Client: What is the target, and where does the binder sit?

Consultant: It is a cupin type-2 domain-containing protein from Rhodobacterales, possibly just one domain of it. The binder, a nanobody, is modelled against a site made mostly of strands, where hydrophobic side chains lie beside charged ones.

Client: Here is the target sequence: MSEEISLPMPIGSTEVLLRMDEVEFPPGAVASRHIHPGDGIRFLTSGKLRIVSDHHEEKATPGHAWFETASSPVRAEASPDHPMTSFVRRMVLPTTFSGKPTINILDEDEAKLPRHQITRSHFDEIVHLDGG

And the starting nanobody: QVQLQESGGGLVQAGGSLRLSCAASRSNLIIFIVNWYRQPPGMQRELVATIRYGGRTNYADSVKGRFTISRDRARNTVYLQMNSLKPEDTGVYYCNAIAFSRRKIEVYQYWGQGTQVTVSS

Backbone model:
Amino acid sequence: MSEEISLPMPIGSTEVLLRMDEVEFPPGAVASRHIHPGDGIRFLTSGKLRIVSDHHEEKATPGHAWFETASSPVRAEASPDHPMTSFVRRMVLPTTFSGKPTINILDEDEAKLPRHQITRSHFDEIVHLDGG
Amino acid sequence: QVQLQESGGGLVQAGGSLRLSCAASRSNLIIFIVNWYRQPPGMQRELVATIRYGGRTNYADSVKGRFTISRDRARNTVYLQMNSLKPEDTGVYYCNAIAFSRRKIEVYQYWGQGTQVTVSS
Repeated sequence: MSEEISLPMPIGSTEVLLRMDEVEFPPGAVASRHIHPGDGIRFLTSGKLRIVSDHHEEKATPGHAWFETASSPVRAEASPDHPMTSFVRRMVLPTTFSGKPTINILDEDEAKLPRHQITRSHFDEIVHLDGG
Repeated sequence: QVQLQESGGGLVQAGGSLRLSCAASRSNLIIFIVNWYRQPPGMQRELVATIRYGGRTNYADSVKGRFTISRDRARNTVYLQMNSLKPEDTGVYYCNAIAFSRRKIEVYQYWGQGTQVTVSS
């Protein structure tokens, strides 16, 4: 699966950050409704995940890939019936996020709650866009 | 394009050992996860072992303590060391890789052609 890159970037930027990570959920864990500042593709590797956007719902099982666009809200709910739900992720981000988490929980009260999913960052790589 | 080539299968007596190899061709892709699956005769393919980019591994309960998955990044090869083999380990073993594009947000899944493992009693 592939998608054209779309970023909320500063005007005139010729560099992007490409991130590779993975996210693991204990049974029944929820990623509250949130956004990320860049487009990304995810690929479920274990368990089962319900992905809810404003106009769409997906249920992912291992082998399912899905795309999340920058600044589009999503909620993710891991199945309580699996000992672990996990996906691998590749994101394109503004370079200002180098080494920093990207998740932005939209509801103020939910943002104060503990997050049970674990993000394992593997690397960030700055790349030049064509023409730069 | 990644091509995956399994090798190291064969016939072995119960209690014996084999080492399977899964060699990936050179590519512009980042191999993120490598899985070993097996398909016993007349049965569905089942996950045996996983190694992730950072080195974390997972095993099916039926093989824990007997099988070890490892990676040689320099040779672009993943191994499955299979010790204390039992007749129920008989099947075709497949490697499977999840890879990302190095410069785009793309994900790919690849399968090898399989290598036969037969464990005689």

How should I read your answers?

Consultant: All structures and binding outcomes here are computed, not measured. Numbering runs sequentially along each chain, with no antibody scheme. Each mutant is made from the best design so far and compared with it.

Client: After F100T in CDR3, how well does the nanobody bind?

Consultant: Probably better than before, so Thr100 is kept. Phe100 lies against the target's Met20, Val88, Arg89 and Arg90. Threonine keeps only Arg90 but hydrogen-bonds to it, suggesting that a small polar group suits this spot. Elsewhere, binder Arg102 gains a salt bridge to target Glu125 and binder Lys104 a backbone hydrogen bond to Arg90, while binder Arg52 loses its bond to target Thr45.

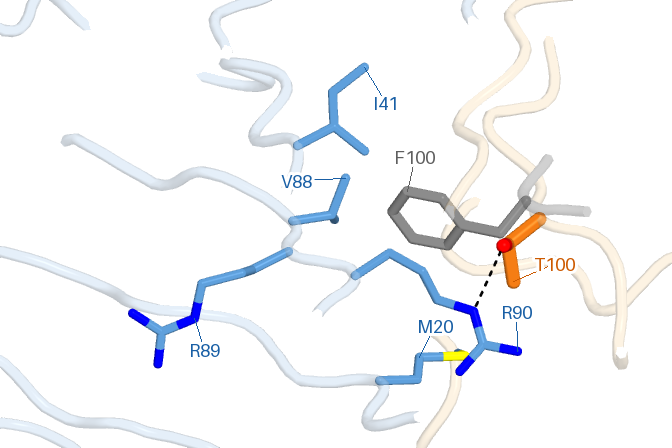
F100T near target Met20, Val88 and Arg90, with the old side chain gray, the new one orange and target residues blue. Here and below, any dashes link polar atoms that lie close in one sampled model; the discussion ignores those that don't recur across predictions.

Client: Is R52H in CDR2 likely to hurt the interaction?

Consultant: Yes, it likely hurts badly. Arg52 forms a salt bridge with the target's Glu22 and a hydrogen bond with its Ser86. The mutant cannot be placed reliably, perhaps because histidine is shorter and mostly uncharged.

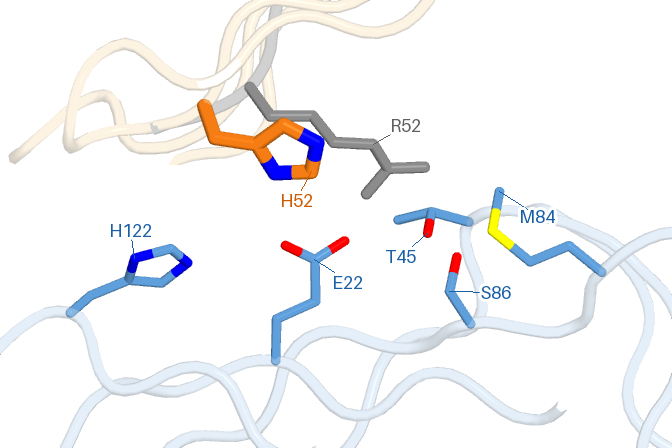
R52H beside target Glu22, Thr45 and Ser86.

Client: How would you categorise I33L in CDR1?

Consultant: As predicted to enhance affinity, so it joins F100T. Ile33 touches the target's Thr45 and Val88, whereas leucine touches only Thr45, and binder Lys104 loses its bond to target Arg90. These contacts don't explain the gain.

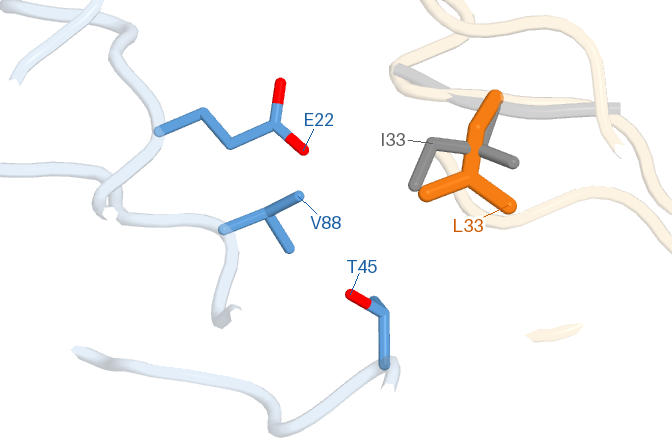
I33L with target Thr45 and Val88.

Client: What's N58S in CDR2 likely to do to binding?

Consultant: Likely diminish it. Asn58 only grazes the target's Met84, and serine makes no consistent contact. The cost may be indirect: binder Arg52, Arg102 and Ile105 lose interactions with target Ser86, Glu125 and Leu7 respectively, though Ile105 picks up Phe67.

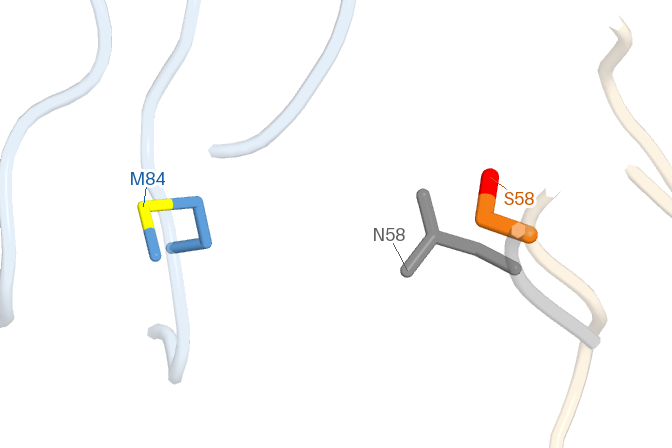
N58S next to target Met84.

Client: How well does it bind with I98M in CDR3?

Consultant: Probably less well. Both side chains rest on the target's Phe43, but the surroundings shift. Despite some new contacts, binder Ile30 leaves target Met20 and Phe123, and binder Arg102 loses its backbone bond to target Arg90. Branched isoleucine may hold this arrangement better than flexible methionine.

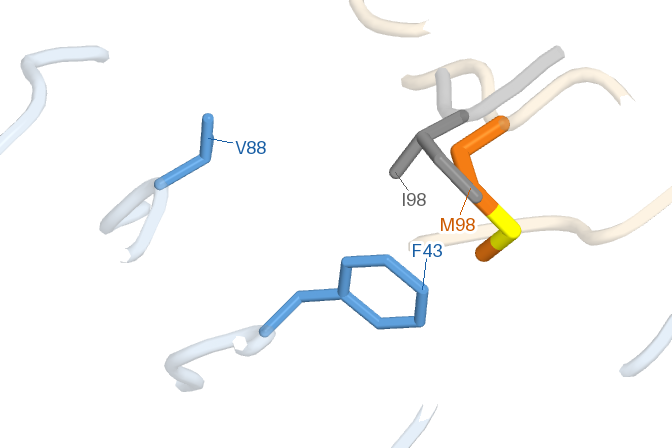
I98M with target Phe43 and Val88.

Client: Would F32L in CDR1 hurt?

Consultant: Yes, a large loss is predicted. Phe32 sits on the target's Met20 and Val88, and leucine leaves no trustworthy model of the complex. Hydrophobicity alone seems insufficient; the broad, flat ring may be needed to cover this patch.

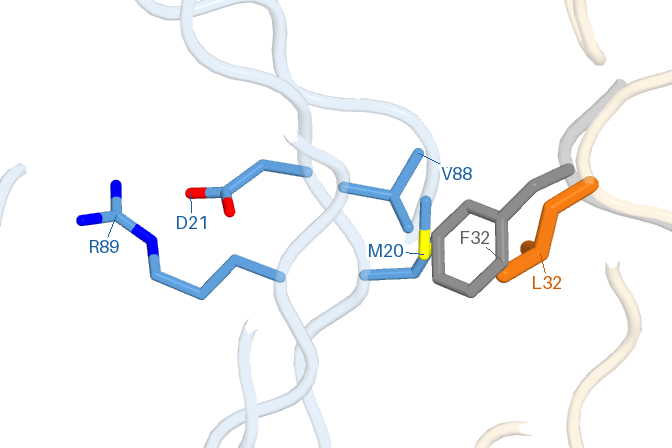
F32L among target Met20, Val88 and Arg89.

Client: Which category does R56H in CDR2 fall into?

Consultant: Strongly affinity-reducing, by prediction. Arg56 makes a salt bridge with the target's Glu24 and lies against its Arg120, despite their like charges. Histidine yields no dependable binding position, suggesting that the salt bridge outweighs any repulsion.

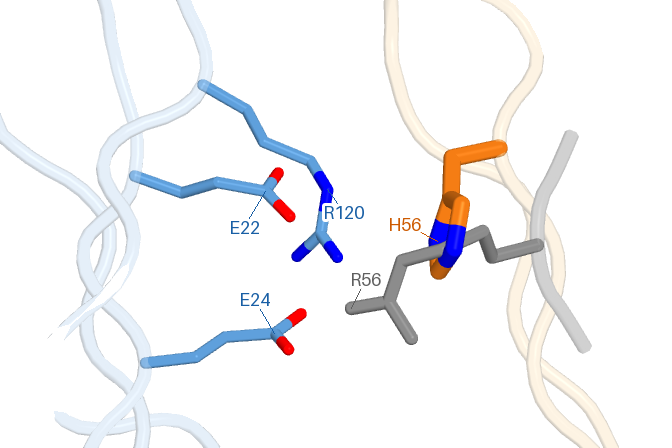
R56H near target Glu22, Glu24 and Arg120.

Client: What should I expect from Y53H in CDR2?

Consultant: Likely much weaker binding. Tyr53 nestles against the target's Met20, His122 and Phe123. The mutant's placement is uncertain, but histidine's smaller, more polar ring plausibly covers that surface poorly.

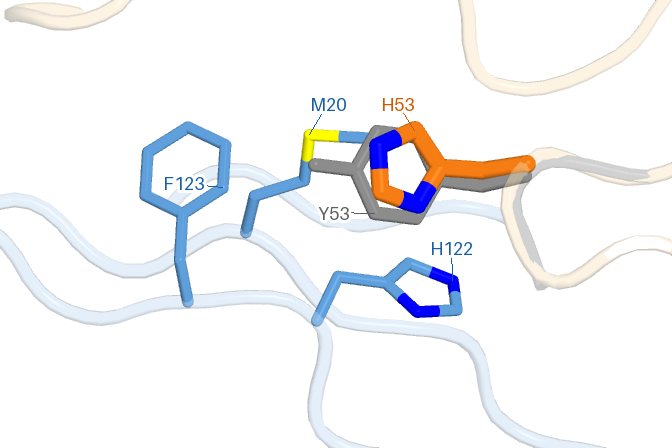
Y53H laid onto the earlier design's pose, with target Met20, His122 and Phe123.

Client: After Q109N in CDR3, how well does it bind?

Consultant: Probably far better, and Asn109 is carried forward with Thr100 and Leu33. Like glutamine, it pairs backbone to backbone with the target's Glu3 and touches its Phe43, though it drops the additional hydrogen bond to Glu3.

Along the loop, binder Ile105 gains a backbone pairing with target Leu7 and contact with Met9, and binder Lys104 regains its bond to target Arg90. Binder Ile105 and Glu106 give up a contact with target Met91 and a hydrogen bond to Ser6, respectively. The shorter side chain may let CDR3 settle along the target's N-terminal strand.

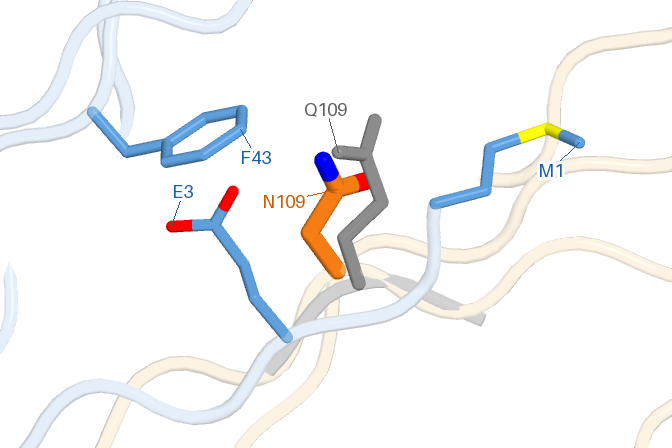
Q109N with target Met1, Glu3 and Phe43.

Client: Is I105Y in CDR3 likely to harm binding?

Consultant: Yes, probably severely. Besides its backbone pairing, Ile105 tucks among the target's Leu7, Met9, Arg90 and Val92. No convincing complex emerges with tyrosine, whose bulk may not suit a space that isoleucine fits.

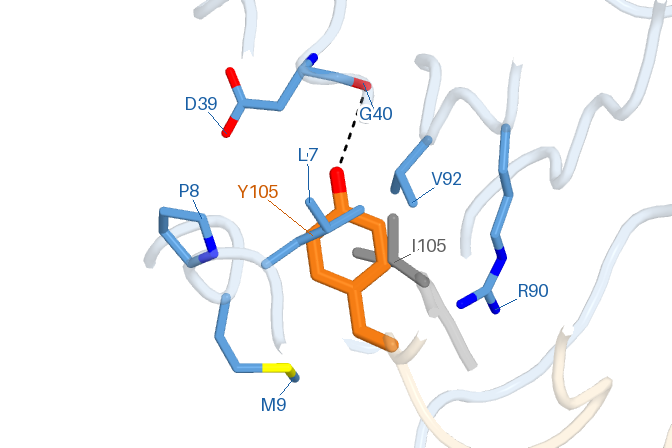
I105Y among target Leu7, Met9, Arg90 and Val92.

Client: How would you classify V107A in CDR3?

Consultant: As expected to reduce affinity sharply. Val107 pairs with the backbone of the target's Ile5 and presses against its Ile41 and Phe43. The mutant has no reliable placement. Alanine could still make the backbone bond, so lost hydrophobic bulk and a weaker strand preference are plausible causes.

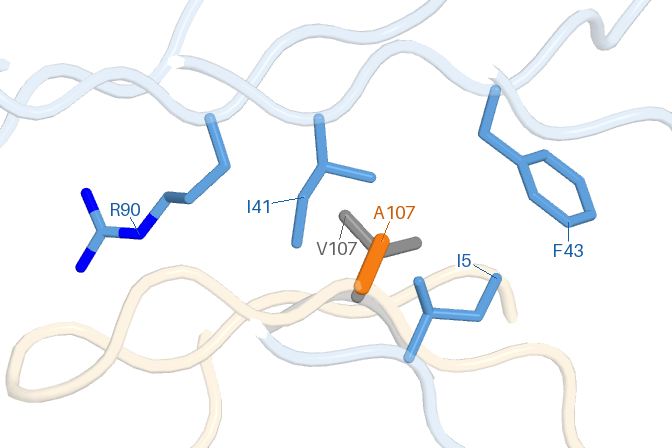
V107A laid onto the earlier design's pose, with target Ile5, Ile41 and Phe43.

Client: What's I105P likely to do?

Consultant: Likely diminish binding greatly. Isoleucine's snug fit and its pairing with target Leu7 give way to glancing contact with Ile5 and Arg90. Binder Arg102 also loses packing with target Glu125, and binder Tyr110 leaves target Glu4. Proline lacks a backbone NH and disrupts strands. Together with tyrosine, it suggests this position needs both the right shape and a backbone able to pair.

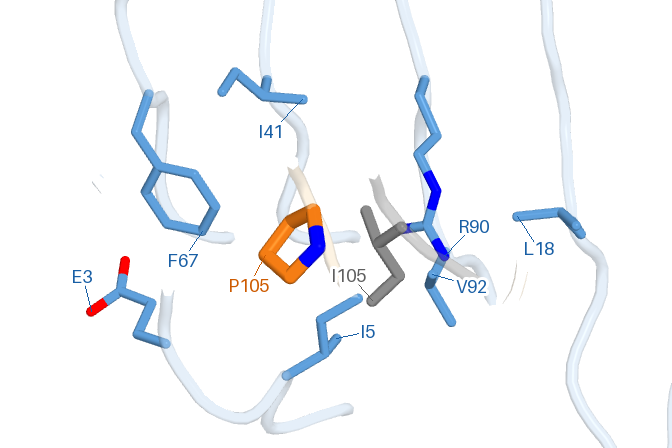
I105P with target Ile5, Arg90 and Val92.

Client: How well does it bind after R103M in CDR3?

Consultant: Probably far less well. Arg103 only brushes the target's Met9, Leu18, Arg90, Val127 and His128, while methionine settles on Val127. However, binder Tyr110 loses its hydrogen bond and packing with target Glu4, and binder Glu106 comes near that same negative charge. The loop may be shifting, as the local contacts don't explain so large a drop.

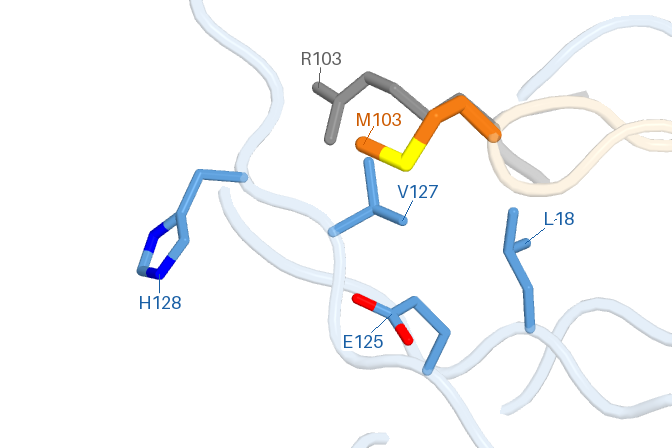
R103M near target Leu18, Val127 and His128.

Client: Would R103P hurt the interaction?

Consultant: Yes, likely a great deal. Arginine's light contacts give way to a complex that cannot be modelled with confidence. Proline restricts the backbone, but methionine also fares badly, so arginine's charge or its influence on loop shape may matter.

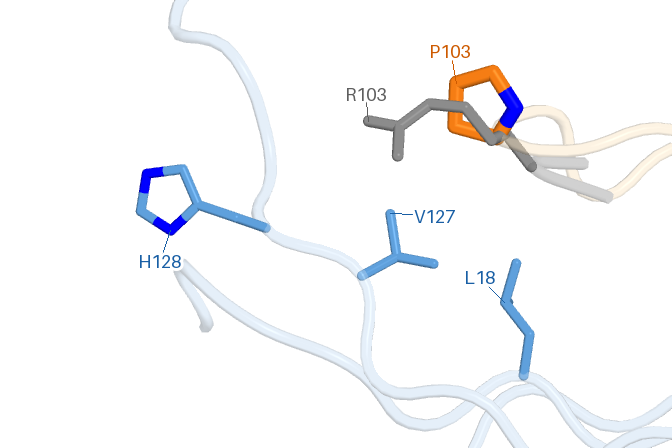
R103P beside target Leu18, Val127 and His128.

Client: And the category for R56W?

Consultant: Predicted to be strongly affinity-reducing. In the best design so far, Arg56 forms salt bridges with the target's Glu22 and Glu24. Tryptophan gives no credible placement. As with histidine, a ring seems a poor substitute for a long, positive side chain.

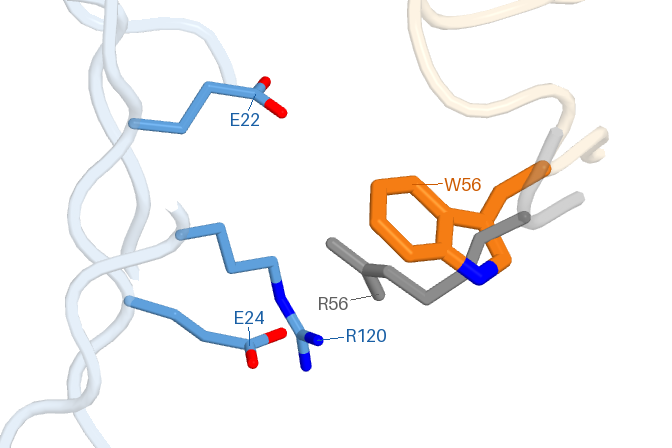
R56W with target Glu22, Glu24 and Arg120.

Client: Which design is best overall?

Consultant: I33L+F100T+Q109N, which has a confidently modelled interface and is predicted to bind far better than the start.

Its sequence is: QVQLQESGGGLVQAGGSLRLSCAASRSNLIIFLVNWYRQPPGMQRELVATIRYGGRTNYADSVKGRFTISRDRARNTVYLQMNSLKPEDTGVYYCNAIATSRRKIEVYNYWGQGTQVTVSS

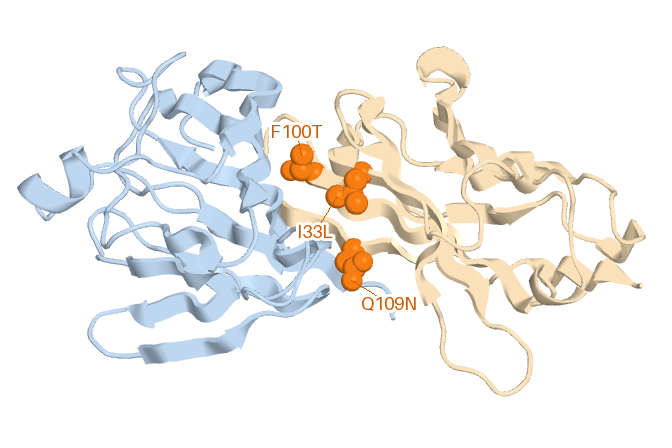
The whole final complex, with the target pale blue, the binder pale orange and side chains that differ from the start as orange spheres.

Client: What does this target want from a binder?

Consultant: The predictions favor a CDR3 that runs along the target's N-terminal segment, with binder Ile105, Val107 and Asn109 pairing with the backbone of target Leu7, Ile5 and Glu3. They prefer branched hydrophobic side chains at 98, 105 and 107, the shorter amide at 109, and small, polar threonine at 100 against target Arg90.

They also favor large aromatics, binder Phe32 and Tyr53, around target Met20, and leucine at 33 beside target Thr45. The target's acidic Glu22 and Glu24 are best met by binder Arg52 and Arg56.

They argue against replacing those arginines with rings, shrinking positions 32, 53 or 107, or putting methionine at 98 or tyrosine or proline at 105. Binder Asn58 and Arg103 also look worth keeping, since even light contact does not mean a position is free to change.